Side-chain replacements in a nanobody designed against a Triparma kinesin light chain

The target was a kinesin light chain from Triparma, possibly a single domain of it: MGYNELRSCKGKRGRVRNRLHVREAFGEENVVTLNTLNQLGCRLQENGELEESRKVKERCLAGQERVLGEDHKDTLATVMNLGAVYHELEDYEKALEYYERALKGYEKTLGRTHPSTLDTVMNIATVYMDGLKDFGKAE

The starting nanobody, numbered sequentially along its chain, was: EVQLVESGGGLVQAGGSLRLFCAASGFTFSSYSIAWLRQAPGKRREWVALILINGSTYYADSVKDRFTISRDNAKNTVSLQMNSLKPEDTAIYFCARWASSRSLLWGQGTQVTVSS

Modelled complex:
């Protein structure tokens, strides 16, 4: 795959295919496709193509939920990244929705003091601070 | 009408304690995550504490172990217990929730002044 860059740094296609078979493989939503969607979404975000990144990451998230489950670390990372994309789009309500979902999952799977959990808390705090940026001047 | 009103501020000596309250009308706190923020004169706004819908709480490093955020769903209030206060805690304190995708809802704030 030309864009099979790593979300999880994995290159094991065959063994991953066996897990997909067990978890009800879904055409475009198999693990290879999901890794490709994740990488595309990240590249779109880096290039400033935020709406396209959002669409791709939402598609990636839907597949990860079906294949890996809601609390899988790759699923939660995509949830957090969608929060960040919505944050950059200045859709702060949606950003908080995704960040709080990610935070709940990280608290459950990694604990309250884990770096991923604390990073998510800082992102939530930043949304509140951005929302208070000004009465007199938008940035 | 949807409103937030902060109260409980005042003048306190260093090392003392103070409890702030945030009262809501027109909505139920249990359905929202709530933040306490503060702004000292001439300083940038900073976050202080968060309480999430599920009840989880988080604190800025500068207030960790000294401040406690809590929610009383029956009274529809959020409070901030502030212990071991320092002059650096002097600020206007705000409670906030999101009102829409592009705005916060907050009150007028309550002044906390910590004297040496």
């Amino acid at each position: 795959m030309g864009y099979n860059e790593l979300r999880s740094c994995k290159g094991k296609r065959g063994r991953v295919r066996n897990r997909l078979h067990v978890r009800e493989a879904f055409g475009e939503e198999n693990v290879v496709t999901l890794n490709t969607l994740n990488q595309l979404g990240c590249r779109l975000q880096e290039n400033g193509e935020l709406e396209e990144s959002r669409k791709v990451k939402e598609r990636c998230l839907a597949g990860q939920e079906r294949v890996l489950g809601e609390d899988h670390k790759d699923t939660l990372a995509t949830v957090m990244n969608l929060g960040a994309v919505y944050h950059e789009l200045e859709d702060y309500e949606k950003a908080l929705e995704y960040y709080e979902r990610a935070l709940k999952g990280y608290e459950k799977t990694l604990g309250r003091t884990h770096p991923s959990t604390l990073d998510t808390v800082m992102n939530i705090a930043t949304v509140y601070m951005d929302g208070l940026k000004d009465f007199g001047k938008a940035e | 009408e949807v409103q937030l009103v902060e109260s409980g501020g005042g003048l306190v000596q260093a090392g003392g304690s103070l409890r702030l309250f945030c009262a809501a009308s027109g909505f139920t706190f249990s359905s929202y995550s709530i933040a306490w923020l503060r702004q000292a004169p001439g300083k940038r706004r900073e976050w202080v504490a968060l309480i999430l819908i599920n009840g989880s709480t988080y604190y800025a490093d500068s207030v960790k172990d000294r401040f406690t955020i809590s929610r009383d769903n029956a009274k529809n209030t959020v409070s901030l217990q502030m212990n071991s206060l320092k002059p650096e805690d002097t600020a206007i304190y705000f409670c906030a929730r999101w009102a829409s995708s592009r705005s916060l809802l907050w009150g007028q704030g309550t002044q906390v002044t910590v004297s040496s």

All structures and binding outcomes described here came from computation, and none was measured.

The first mutant changed R to I at position 102, in CDR3, and predicted affinity fell. R102 had formed a salt bridge with the target's E90, which isoleucine cannot make. The mutant could not be placed reliably on the target, so the cause remained uncertain, and the starting design stayed the baseline.

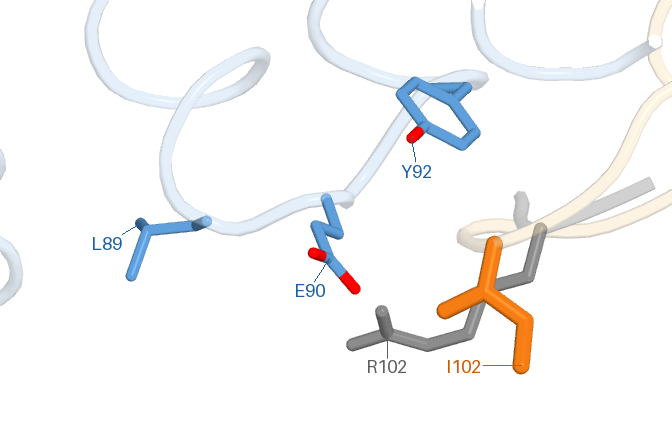
R to I at position 102 near target L89, E90 and Y92, with the old side chain gray, the new one orange and target residues blue. The close-ups each come from a single predicted structure, whose polar contacts are dashed; only those that persist from model to model count as bonds in the text.

Replacing Y with L at position 58, in CDR2, was predicted to weaken binding. The tyrosine had lain against target L103, E107, R112 and V121 and hydrogen-bonded to E107. No dependable binding mode emerged, perhaps because leucine has neither the broad ring nor the hydroxyl.

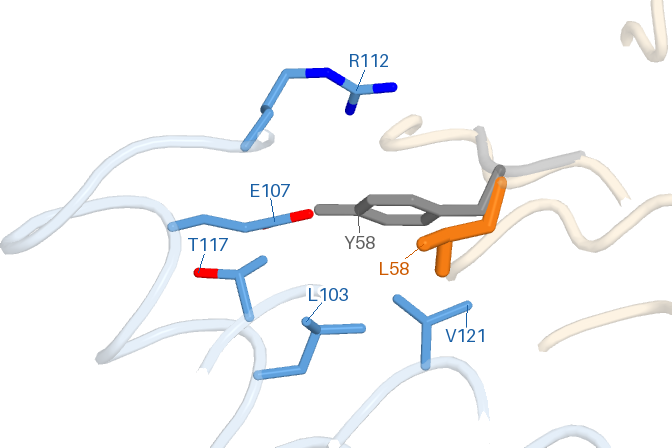
Y to L at position 58, overlaid on the earlier pose, with target L103, E107, R112 and V121.

With L to I at position 104, in CDR3, predicted affinity dropped. The leucine had rested against target Y128, G131 and L132, whereas the mutant's placement was uncertain. Isoleucine is similarly hydrophobic but branches nearer the backbone, so shape may have been the difficulty.

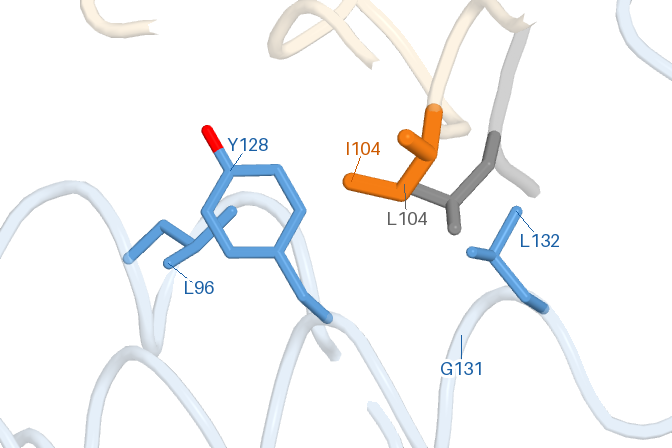
L to I at position 104 beside target Y128, G131 and L132.

The next mutant combined Y to R at position 58 with S to V at position 100, in CDR3, and was predicted to bind more weakly. It gave up the well-connected tyrosine, along with a serine that only grazed target E93, and had no reliable pose. Loss of the ring was the likelier cause, although the replacements were not separated.

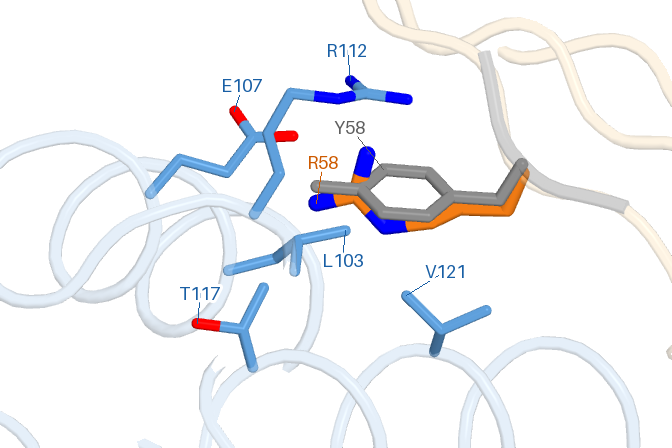
Y to R at position 58, overlaid on the earlier pose, with target L103, E107, R112 and V121.

Changing L to N at position 104 left predicted affinity about level, and the baseline was kept. The asparagine made no lasting target contact. Binder R45 lost its hold on target L132, and binder S101 its backbone hydrogen bond to target Y92, while binder W98 gained contact with L132. That rearrangement may have compensated, suggesting that the leucine was not indispensable in this design.

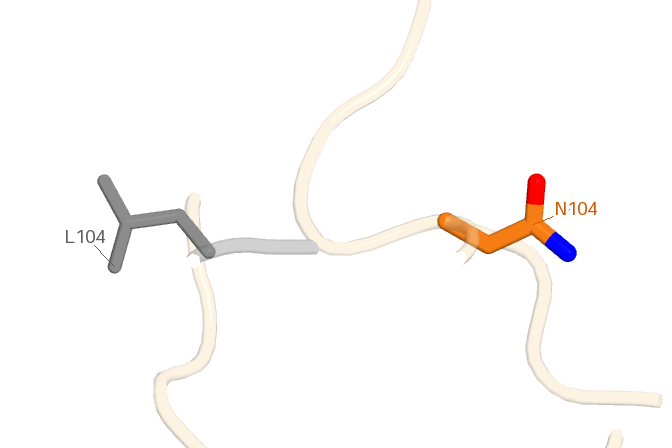
L to N at position 104, with the old binder overlaid on the new pose and no target residue close enough to draw.

S to R at position 33, in CDR1, lowered predicted affinity. The serine had hydrogen-bonded to target E100 and, through its backbone, to target Y128. Although arginine might have paired with the glutamate, no trustworthy complex was obtained, possibly because the site could not accommodate a long, charged side chain.

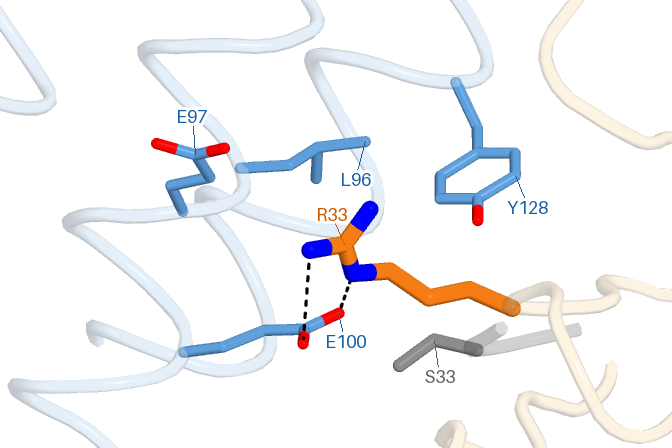
S to R at position 33 among target L96, E97, E100 and Y128.

Predicted binding was essentially unchanged by R to K at position 102, which was not carried forward. Lysine kept the charge but had no steady target partner, and the backbone bond between binder S101 and target Y92 also disappeared. The E90 salt bridge thus seemed dispensable, and its loss alone did not explain the isoleucine result.

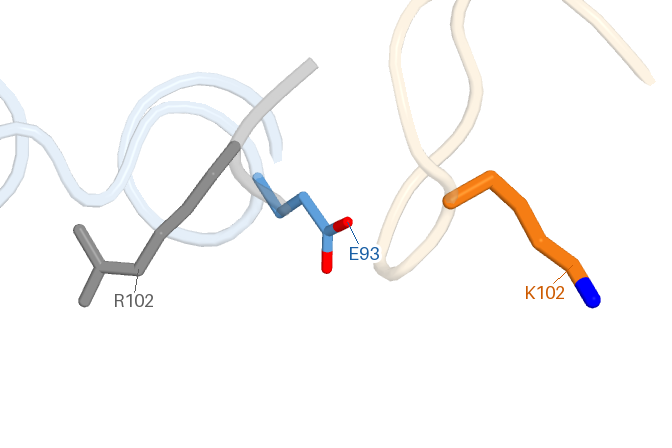
R to K at position 102 near target E93, with the old binder overlaid on the new pose.

A mutant carrying S to K at position 33 and S to H at position 101, in CDR3, was predicted to weaken binding. The first serine had bonded to target E100 and Y128, and the second had touched target D91 and shared a backbone bond with Y92. The new pose was unreliable. The result echoed that of arginine at position 33, but the histidine could also have contributed.

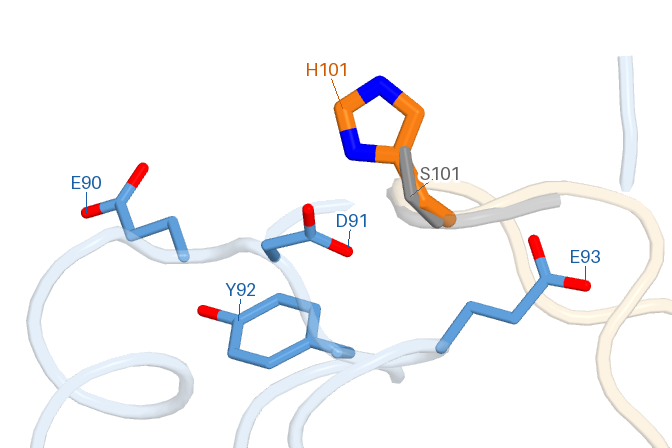
S to H at position 101 beside target E90, D91, Y92 and E93.

Predicted affinity rose with I to T at position 53, in CDR2, together with S to K at position 103, in CDR3. The isoleucine had scarcely reached target E100, whereas threonine hydrogen-bonded to both E100 and K104 of the target, as suits a hydroxyl that can donate and accept. The lysine only brushed target F135, where serine had made no stable contact. Binder S101 lost its backbone bond to Y92, and binder R102 its salt bridge. The new hydrogen bonds offered a plausible explanation, though neither replacement was tested alone. Both entered the baseline.

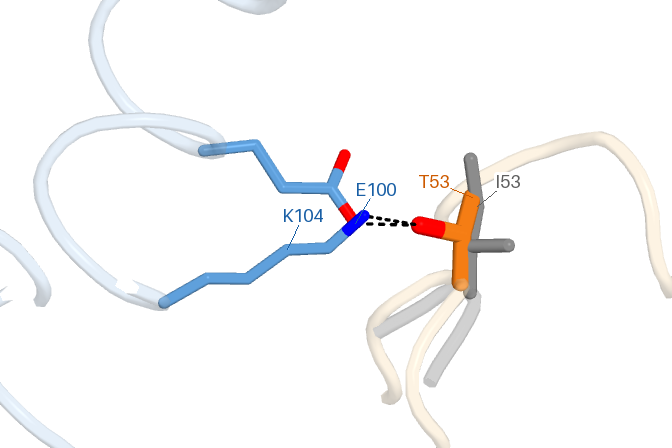
I to T at position 53 with target E100 and K104.

On this background, S to M at position 33 was predicted to strengthen binding greatly. Methionine gave up the side-chain hydrogen bond to target E100 but kept the backbone bond to Y128 and nestled against target L96, E100 and I124. Binder L37 also gained contact with Y128. A flexible, uncharged side chain apparently filled a partly hydrophobic space that serine had left open and that would suit arginine or lysine poorly. This mutant became the baseline.

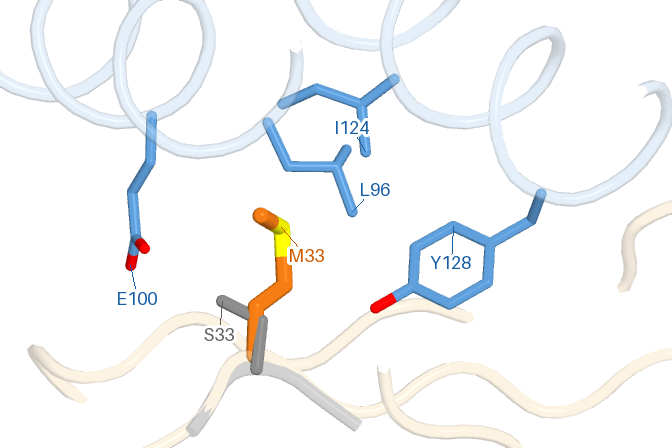
S to M at position 33 among target L96, E100, I124 and Y128.

A to S at position 99, in CDR3, made little difference to predicted affinity and was not retained. Both side chains lay at the margin of target E93, and the added hydroxyl found no target partner.

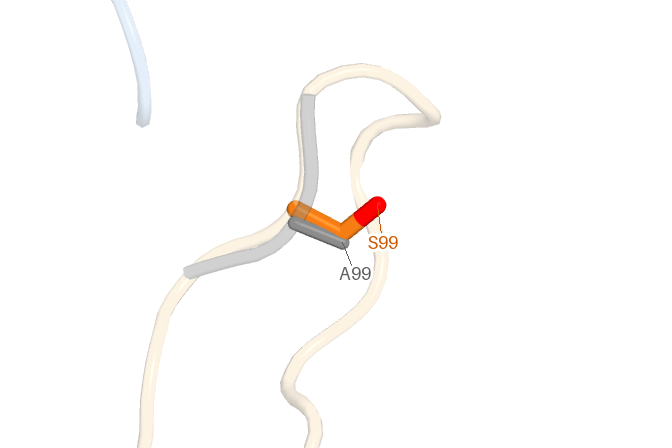
A to S at position 99, with no target residue close enough to draw.

The mutant with A to L at position 96, in CDR3, also roughly matched the baseline in predicted affinity. Leucine kept alanine's contact with target Y128 and reached target L132. However, binder L37 shifted from L132 to target M129, binder W47 shifted from M129 to target M122, and binder L104 lost Y128. The extra bulk seemed merely to redistribute contacts, and alanine was kept.

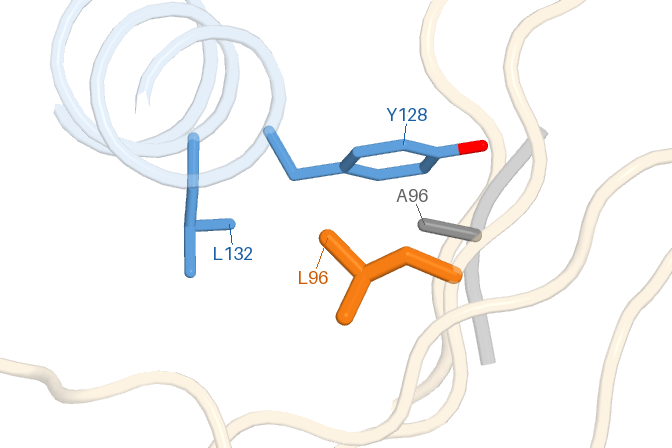
A to L at position 96 against target Y128 and L132.

Combining L to R at position 52, in CDR2, with S to R at position 101 made predicted affinity fall sharply. The leucine had met target L103, while the serine by then only skirted target E93. No credible pose remained. Putting a charge in place of a hydrophobic contact may have been costly, but either arginine could have been responsible.

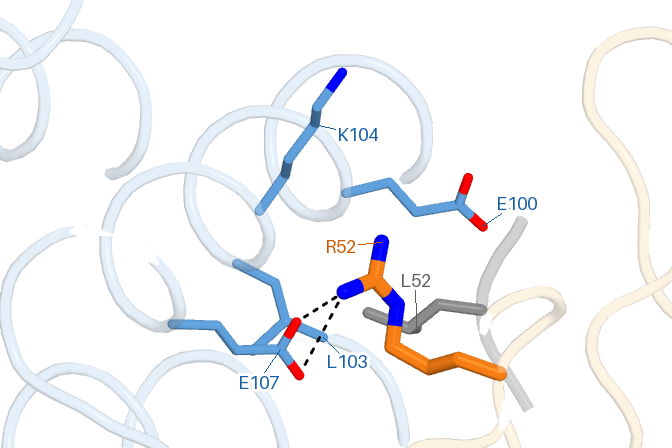
L to R at position 52 near target E100, L103, K104 and E107.

Y to G at position 58, paired with K to L at position 103, was predicted to weaken binding severely. Glycine removed the side chain that had spanned target L103, E107, R112, T117 and V121 and bonded to E107, and the complex could not be modelled with confidence. Since the binder's K103 had no persistent contact in the baseline, the missing tyrosine was the more probable cause.

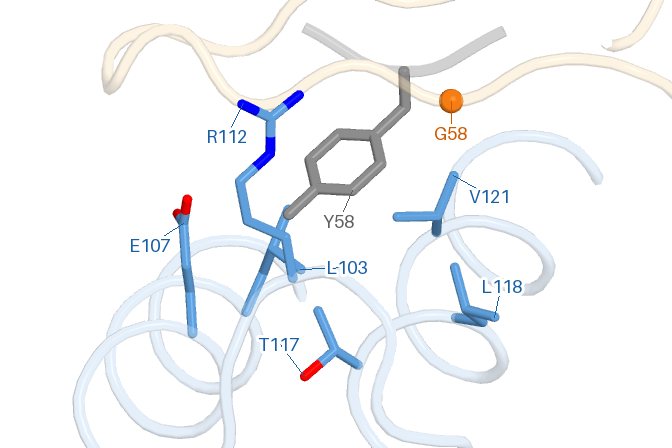
Y to G at position 58 with target L103, E107, R112, T117 and V121.

Replacing W with P at position 98, in CDR3, raised predicted affinity. Tryptophan had touched target Y92, L96, V127, Y128, G131 and F135, whereas proline met only E93 and L96. Meanwhile, binder L37 gained target M129 and binder W47 gained target M122. The smaller local footprint did not itself explain the gain; proline may have stiffened the loop or let the framework settle closer. It was adopted into the baseline.

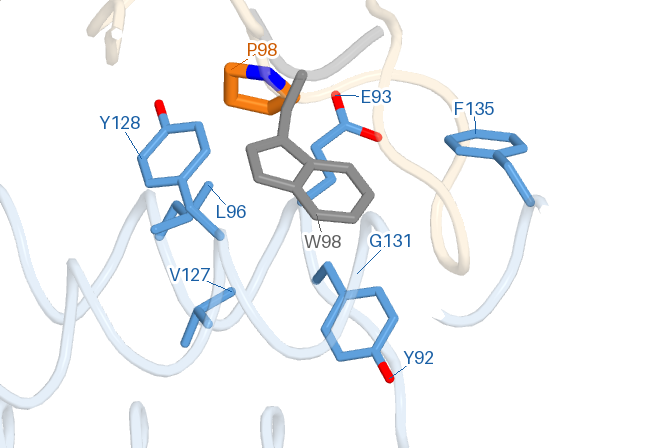
W to P at position 98 with target Y92, E93, L96, Y128 and F135.

A mutant with N to D at position 54, in CDR2, and L to N at position 104 showed a large fall in predicted affinity. Aspartate still touched target K104, but a hydrogen bond to target E107 gave way to neighbouring negative charges, and binder S56 lost its bond to E107 too. The new N104 hydrogen-bonded to the target backbone at V127, Y128 and G131 but lacked leucine's contacts with Y92 and L132. Binder P98 gained target Y128, while binder M33 lost target L96. Repulsion was the likelier cause, since N104 alone had been neutral, albeit in an earlier baseline.

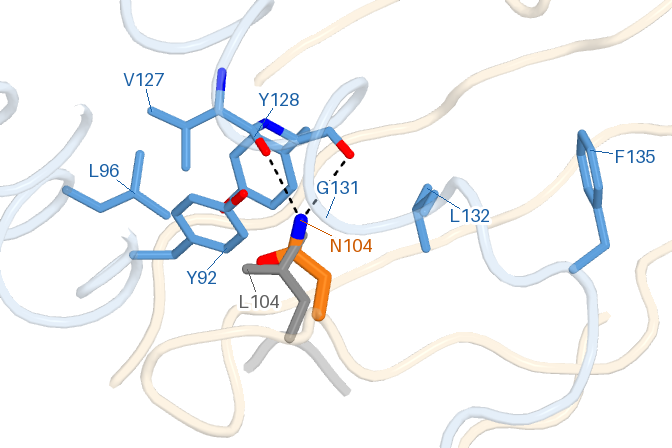
L to N at position 104 among target Y92, V127, Y128, G131 and L132.

S to K at position 56, in CDR2, with Y to L at position 58 was predicted to weaken binding markedly. Both original side chains had hydrogen-bonded to target E107, and the mutant had no well-defined pose. L58 had already been unfavorable alone, and a lysine near the glutamate did not rescue it.

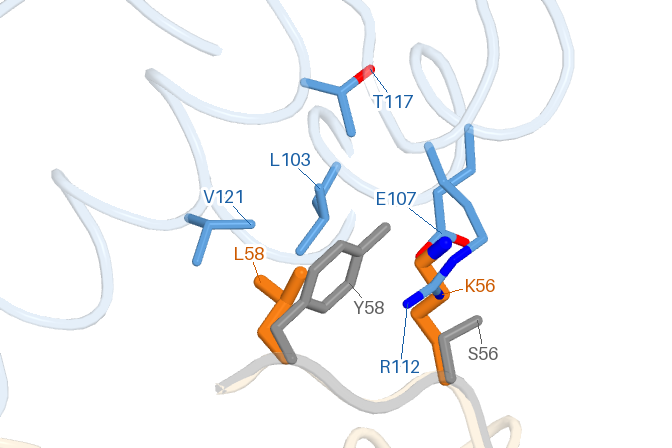
S to K at position 56 and Y to L at position 58, overlaid on the earlier pose, with target L103, E107, R112 and V121.

The best design overall carried M33, T53, P98 and K103. It had a confidently modelled interface and was predicted to bind far more strongly than the starting nanobody.

Its sequence was: EVQLVESGGGLVQAGGSLRLFCAASGFTFSSYMIAWLRQAPGKRREWVALILTNGSTYYADSVKDRFTISRDNAKNTVSLQMNSLKPEDTAIYFCARPASSRKLLWGQGTQVTVSS

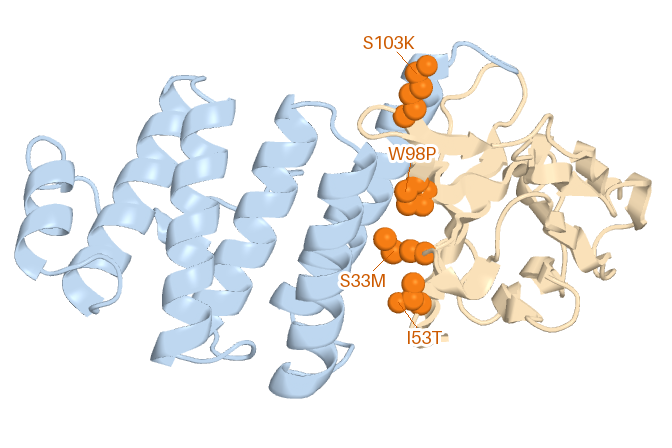
The final complex, with the target pale blue, the binder pale orange and the side chains that differ from the start as orange spheres.

Taken together, the predictions favored hydrophobic coverage of the target's helices, bordered by neutral hydrogen-bonding groups. Methionine at binder position 33 suited the space among target L96, E100 and I124. Binder A35, L37, R45, W47, L50, A96, L104 and W106 covered the surface from target V121 to A138, particularly Y128 and L132, although most of these positions were never varied. In CDR2, the predictions favored tyrosine at position 58, with N54 and S56 joining it in bonding to target E107, L52 against target L103, and T53 linking target E100 and K104. In CDR3, compact proline was preferred to tryptophan at position 98, while added bulk at position 96, a hydroxyl at position 99 and the salt bridge from position 102 offered no clear benefit.

The predictions argued against removing the binder's Y58, placing a positive charge at position 33, or using isoleucine at position 102 or 104. On the less certain evidence of paired replacements, they also disfavored arginine at position 52 and an acidic side chain facing the target's E107.